The target was large ribosomal subunit protein eL33.

Target sequence: MKGKILSYRRGRRKQNVNQMLIEVENVTSKEDAEKLVGKKLVWETPGGREIKGELIAVHGGKGVLRAKFERNLPGQSITTFVEIEG

Starting nanobody, numbered sequentially along the chain: QVQLQESGGGLVQAGGSLRLSCAASGHTSSIRRMGWFRQAPGKEREFVGAIRLRIGFTSYADSVKDRFTISRDNAKNTVYLEMNNLKPEDTAVYYCAASVPPGVGSYYPEYYDYWGQGTQVTVSS

Modelled complex:
Amino acid sequence: MKGKILSYRRGRRKQNVNQMLIEVENVTSKEDAEKLVGKKLVWETPGGREIKGELIAVHGGKGVLRAKFERNLPGQSITTFVEIEG
Amino acid sequence: QVQLQESGGGLVQAGGSLRLSCAASGHTSSIRRMGWFRQAPGKEREFVGAIRLRIGFTSYADSVKDRFTISRDNAKNTVYLEMNNLKPEDTAVYYCAASVPPGVGSYYPEYYDYWGQGTQVTVSS
């Protein structure tokens, strides 16, 4: 299952670079997005390193989820894709 | 350069099980992902499942989810496809594939750099 990194999750002050908003392929409703909470995902760096994360919450009503990654993601990750386990 | 060799194909009754193996040889330390594809006569090659070798993530086509399982034996550089509850529509040539950079989207054949010759699986009704 494929997702697109839309942006950093914005906090009250500054960016939270290890949390990202993910638009999941073929998921367009909050109800379908809720079924994905808890799933693991991975982002691949340009050098081929794999950074693992987890879908932790639904964001909004249109199939966007918040992901938390094991380390900070660089800004160049925005608009790129992740693979969701399953 | 990497070589892949599938084994374990054959004829099986509907509802039966088979285990396919894919042994990798050559420059295997560069391989980041291994996958299984299948092709029935007159159809395009379709994704079955894949495993990311460094982190252990697996993914499956919806048509085989909960019936097929991918595992690996690192000591033997071998990936397995356990196929359970086989159906006649599972009849196909099964191909093992490997990629150096895993990329995104395990389901696309163009993201795989090395391919085996295939093994026939025939499921009789």

Every structure and binding effect described here came from prediction, and none was measured.

## Mutant 1: S99D/E110R

We begin in the nanobody's CDR3, with S99D/E110R. Neither S99 nor E110 had a lasting contact with the target. Predicted affinity was lower than for the starting design, which remained the parent. The mutant could not be placed reliably on the target, so the contacts offer no explanation. The altered charges may have disturbed the loop's shape.

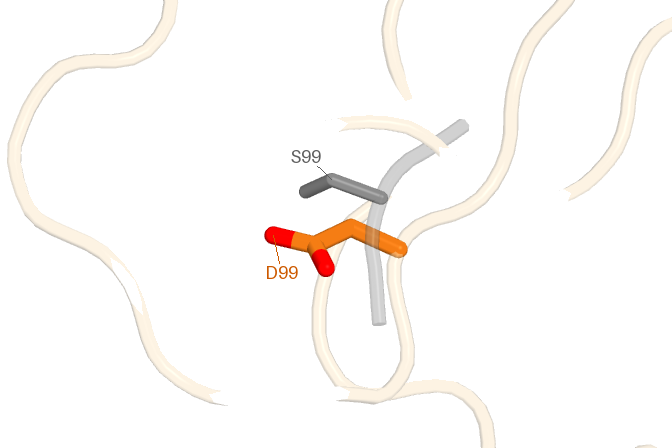
S99D is shown with no target residue near enough to draw; in the close-ups, old side chains are gray, new ones orange and target residues blue. Here and below, any dashes link polar atoms that lie close in one sampled model; the text follows the consensus of the predictions, so the two can differ.

## Mutant 2: V104R/G105L

Also in CDR3, V104 lay against the target's K2 and F81, while G105 only grazed its E83. V104R/G105L was predicted to boost binding greatly, and it became the parent.

L105 now rested on the target's F81 and E83, while R104 brushed its E44 and E83. Nearby, nanobody R52 gained a salt bridge to target E44, and nanobody S106 and Y107 made new contacts with target E83. Leucine plausibly supplied nonpolar surface that glycine lacked, and arginine suited the acidic surroundings, though their shares could not be separated.

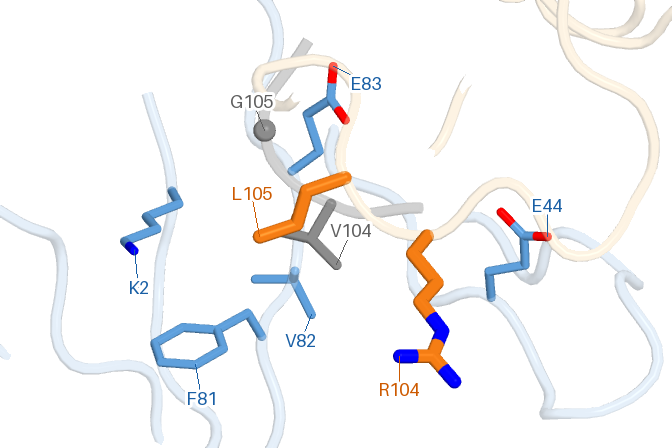
V104R/G105L is shown with target K2, E44, F81, V82 and E83.

## Mutant 3: R54D

Now to CDR2, where R54 made only glancing contact with the target's E50. R54D was expected to hurt binding, and the parent was kept. The aspartate put a negative charge beside that glutamate. Repulsion probably outweighed the hydrogen bonds that nanobody Y60 and Y107 gained to the target backbone.

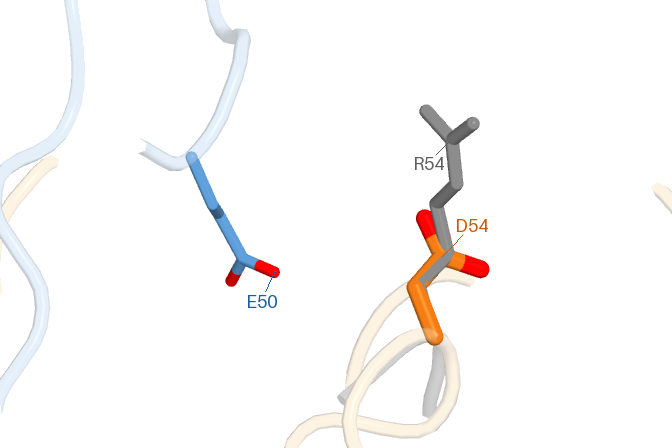
R54D is shown beside target E50.

## Mutant 4: F57I/P101L

F57, in CDR2, covered the target's K40, L41, V42 and E85, whereas P101, in CDR3, had no persistent contact. With F57I/P101L, predicted affinity was higher, and both mutations were carried forward.

I57 kept those neighbors and reached target K52, which nanobody I55 let go. Framework Y60 gained a backbone hydrogen bond to target G86, and nanobody R32 settled against target G48. A compact, branched side chain may have fitted better over V42 and the lysine stems. L101 stayed off the target, but an effect on loop shape could not be excluded.

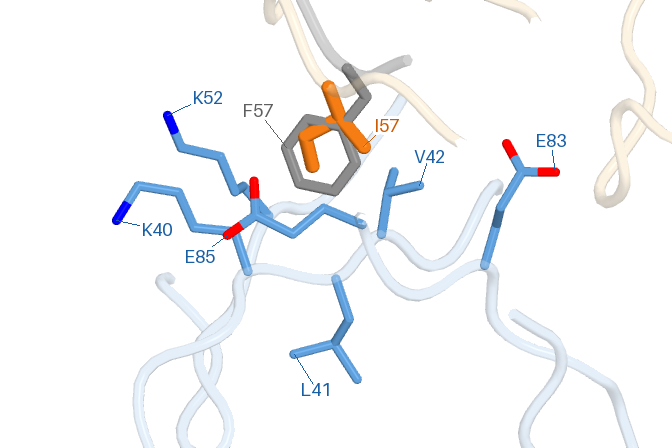
F57I is shown with target K40, L41, V42, K52, E83 and E85.

## Mutant 5: S106L

S106, in CDR3, hydrogen-bonded to the target's E83 through both backbone and side chain. S106L was computed to be strongly unfavorable, so serine stayed.

Leucine kept the backbone bond and reached target E85, but had no hydroxyl to offer. Nanobody R52 traded its salt bridge with target E83 for one with E85, and nanobody I57 lost target K40 and L41. The likely lesson is that a small polar residue here secured E83 and left room for CDR2.

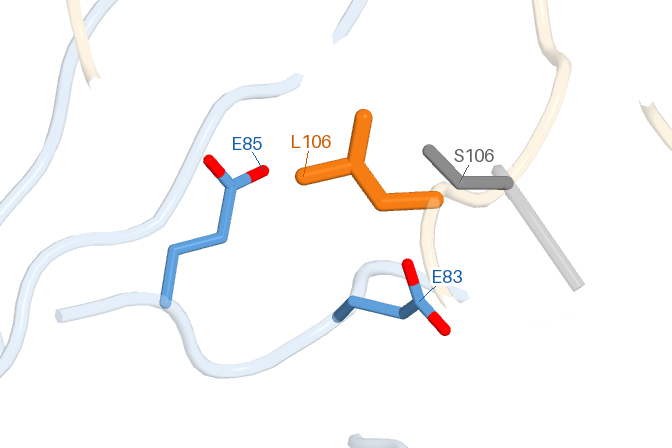
S106L is shown with target E83 and E85.

## Mutant 6: I57D/R104Y

I57D/R104Y changed CDR2 and CDR3 together. I57 occupied the target patch of K40, L41, V42, K52 and E85. R104, as modelled in the current parent, lay along target W43 and T80 and hydrogen-bonded to the backbone of E44.

The mutant was expected to be a much weaker binder and was set aside. No dependable complex emerged. Aspartate may have been a poor match for a partly nonpolar patch bordered by E85, and tyrosine lacked arginine's charge. Either could have been responsible.

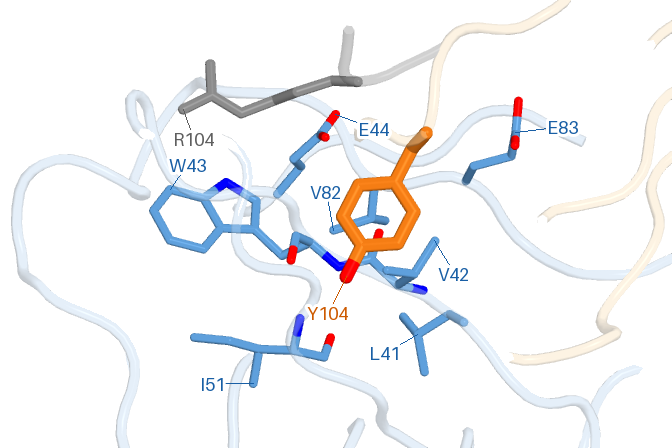
R104Y is shown with the mutant laid onto the parent's pose, near target V42, W43, E44, V82 and E83.

## Mutant 7: R32E/S59V

In CDR1, R32 formed a salt bridge with the target's E44 and lay against G48, hydrogen-bonding to its backbone. S59, in CDR2, touched target E83. R32E/S59V left predicted affinity about the same, and the parent stood.

E32 gave up the arginine's contacts and sat near the like charge of target E50, while V59 still touched E83. The contacts do not explain this tolerance. Perhaps R32 contributed little, or perhaps valine offset its loss.

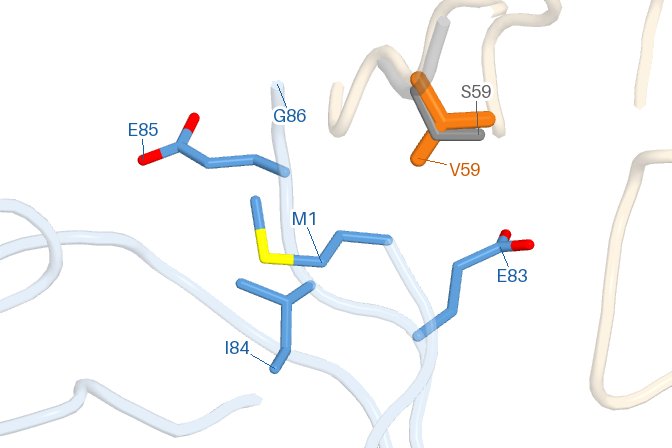
S59V is shown with target M1, E83, I84, E85 and G86.

## Mutant 8: R32S/I57Q

R32S/I57Q again replaced the arginine that engaged target E44 and G48, this time along with the isoleucine over target K40, L41 and V42. It was predicted to diminish binding sharply and was not kept.

The model found no convincing placement. Since the previous mutant had tolerated losing R32, suspicion fell more on the polar glutamine at 57, although neither mutation was tested alone.

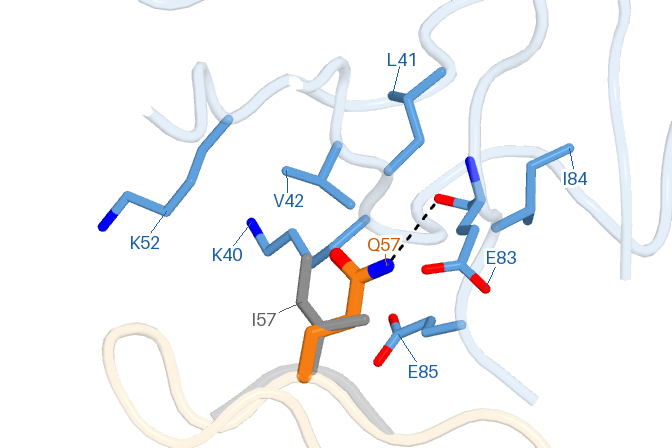
I57Q is shown with target K40, L41, V42, K52, E83 and E85.

## Mutant 9: I57Y/Y107A

I57Y/Y107A paired that same CDR2 position, over target V42 and its neighbors, with Y107 in CDR3. This tyrosine lay against the target's M1 and K2 and hydrogen-bonded to their backbone. Predicted affinity was far lower, and the parent was unchanged.

The binding geometry was again uncertain. Alanine could hardly have replaced the ring's contacts with the target's N-terminus. Phenylalanine had been accommodated at 57, so any penalty from tyrosine there might have involved its hydroxyl.

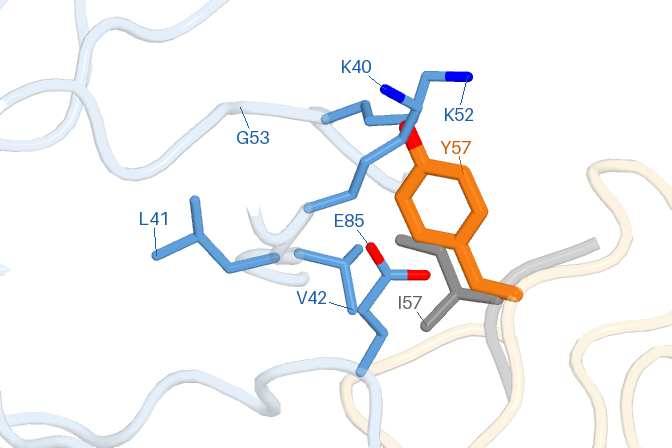
I57Y is shown with the mutant superimposed on the parent's pose, near target K40, L41, V42, K52 and E85.

## Mutant 10: S59T

S59T added a methyl group to the CDR2 serine that touched the target's E83. The mutation was expected to help binding, and this mutant became the parent.

T59 kept the E83 contact and hydrogen-bonded to the backbone of target M1, which nanobody Y107 released. Target K52 passed from nanobody I57 back to I55. Threonine's branch may have oriented its hydroxyl toward M1, a bond that the similarly shaped valine could not have made.

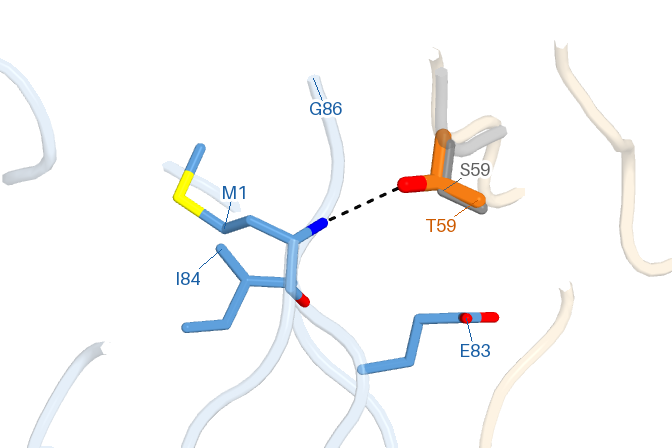
S59T is shown with target M1, E83, I84 and G86.

## Mutant 11: I55L/R104Y

I55, in CDR2, sat against the target's V42, E50 and K52. R104 ran along target W43, E44 and T80, with hydrogen bonds to E44. I55L/R104Y was computed to be highly unfavorable and was dropped.

L55 kept the same partners, but Y104 merely touched E44, without the hydrogen bonds or the reach to W43 and T80. Nanobody I57 also slipped off target L41 and V42. Losing the long, flexible arginine seemed the likelier cause, though leucine could have displaced its CDR2 neighbor.

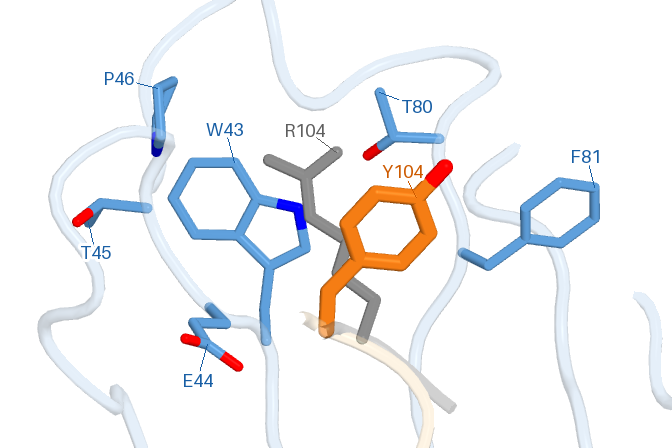
R104Y is shown with target W43, E44, T45, P46, T80 and F81.

## Mutant 12: P102S/Y107R

Within CDR3, P102 rested on the target's G48 and Y107 on its K2. P102S/Y107R was expected to be a far weaker binder, so both original residues stayed.

There was no trustworthy pose to inspect. Serine may have loosened a loop that proline had stiffened, and arginine would have brought positive charge toward the target's lysine.

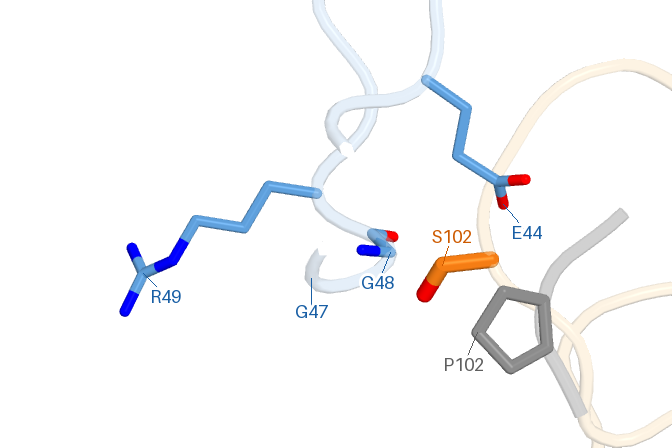
P102S is shown with the mutant laid onto the parent's pose, near target E44, G47, G48 and R49.

## Mutant 13: R104V/L105G

R104V/L105G restored the starting residues at these CDR3 positions. In the parent, R104 engaged target W43, E44 and T80, and L105 lay against target K2 and F81. Predicted affinity was much lower, and the reversal was not adopted.

The mutant lacked a well-defined binding mode. This agreed with mutant 2 and suggested that the pair still mattered after the later mutations, without telling us which member mattered more.

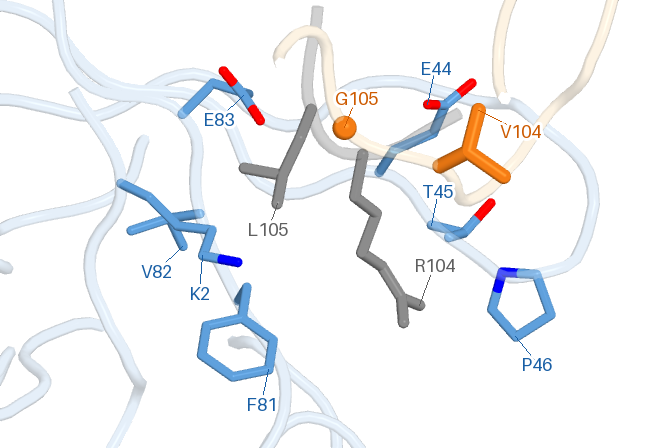
R104V/L105G is shown with target K2, E44, T45, P46, F81, V82 and E83.

## Mutant 14: G103L/L105I

G103, in CDR3, hydrogen-bonded through its backbone to the target's E44, and L105 contacted target K2 and F81. G103L/L105I was predicted to diminish binding, leaving the parent in place.

Both new residues preserved those contacts. Nanobody R33 and P102 gained contacts with target E44, while nanobody R54 lost a hydrogen bond to the backbone of target E50. These shifts gave no clear explanation, though replacing glycine or moving leucine's branch point may have strained the loop.

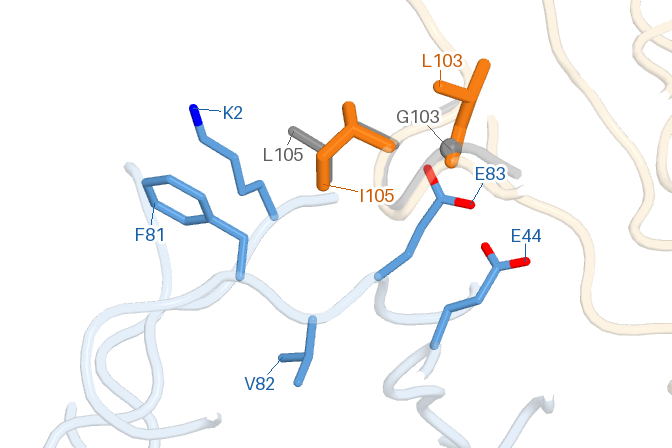
G103L/L105I is shown with target K2, E44, F81, V82 and E83.

## Mutant 15: L105Y/Y107F

L105Y/Y107F altered the CDR3 residues flanking the target's K2, with L105 also touching target F81. The combination was expected to hurt binding badly and was not retained.

Y105 still met K2 and F81, but F107 left K2 and only skimmed target E83. Nanobody R104 also came away from target W43 and T80. A bulky ring at 105, the missing hydroxyl at 107, or both may have shifted the loop.

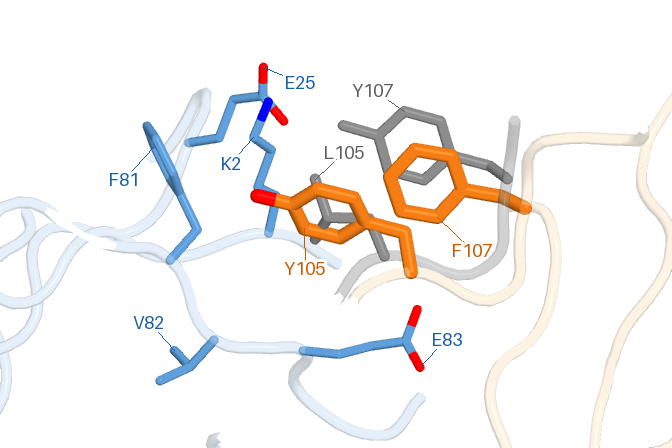
L105Y/Y107F is shown with target K2, E25, F81, V82 and E83.

## Mutant 16: R52G/L105S

R52, in CDR2, lay over the target's V42 and formed salt bridges with E44, E50 and E83. L105 covered target K2 and F81. R52G/L105S was computed to be strongly unfavorable, and the parent was kept.

No reliable arrangement was found. The mutant had lost both a positive charge amid the glutamates and a nonpolar partner for F81, and either loss could plausibly have been costly.

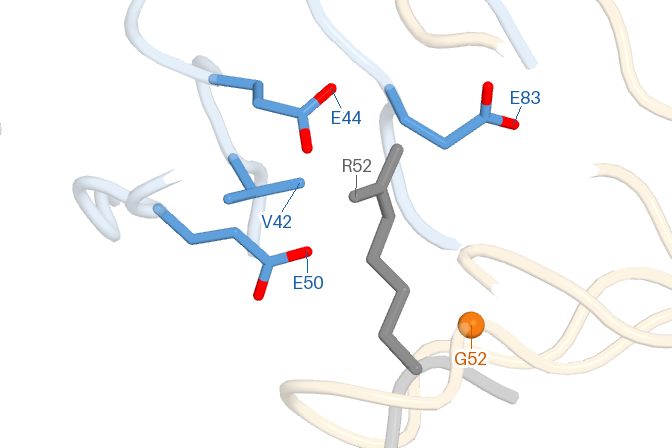
R52G is shown with target V42, E44, E50 and E83.

## What the predictions favored

The best design was mutant 10, carrying F57I/S59T/P101L/V104R/G105L. Its modelled interface was confident, and its predicted affinity was far higher than that of the starting nanobody.

Final sequence: QVQLQESGGGLVQAGGSLRLSCAASGHTSSIRRMGWFRQAPGKEREFVGAIRLRIGITTYADSVKDRFTISRDNAKNTVYLEMNNLKPEDTAVYYCAASVLPGRLSYYPEYYDYWGQGTQVTVSS

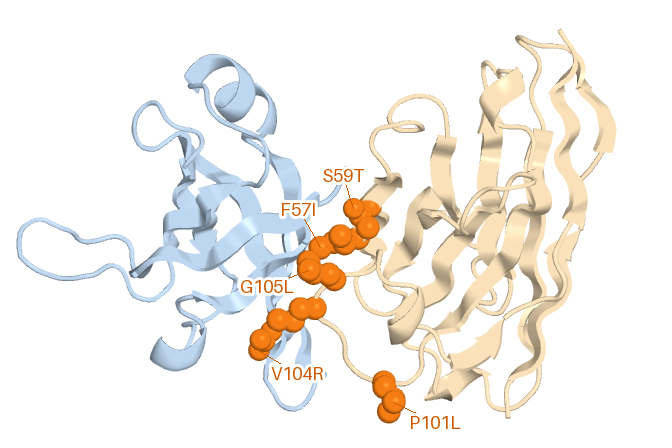
The final complex is shown with the target pale blue, the nanobody pale orange and the side chains that differ from the start as orange spheres.

So what did this target want? The predictions favored positive charge facing its E44, E50 and E83, supplied by nanobody R52 and R54, with R104 stretching along target W43, E44 and T80. Nanobody R32 also reached this region, but appeared more replaceable.

They favored medium-sized aliphatic side chains on the less polar patches: isoleucines at nanobody positions 55 and 57 around target V42, and leucine at 105 against target K2 and F81. Small hydroxyl-bearing residues suited the area around target E83, with serine at nanobody 106 bonding to it and threonine at 59 reaching the backbone of target M1. The favored CDR3 also retained P102, G103 and Y107.

The clearest things to avoid, each tested alone, were aspartate at nanobody 54 and leucine at 106. Polar residues at 57, tyrosine at 104, and replacements for R52, L105 or Y107 also accompanied lower predicted affinity, but always beside another mutation, so those warnings were less certain.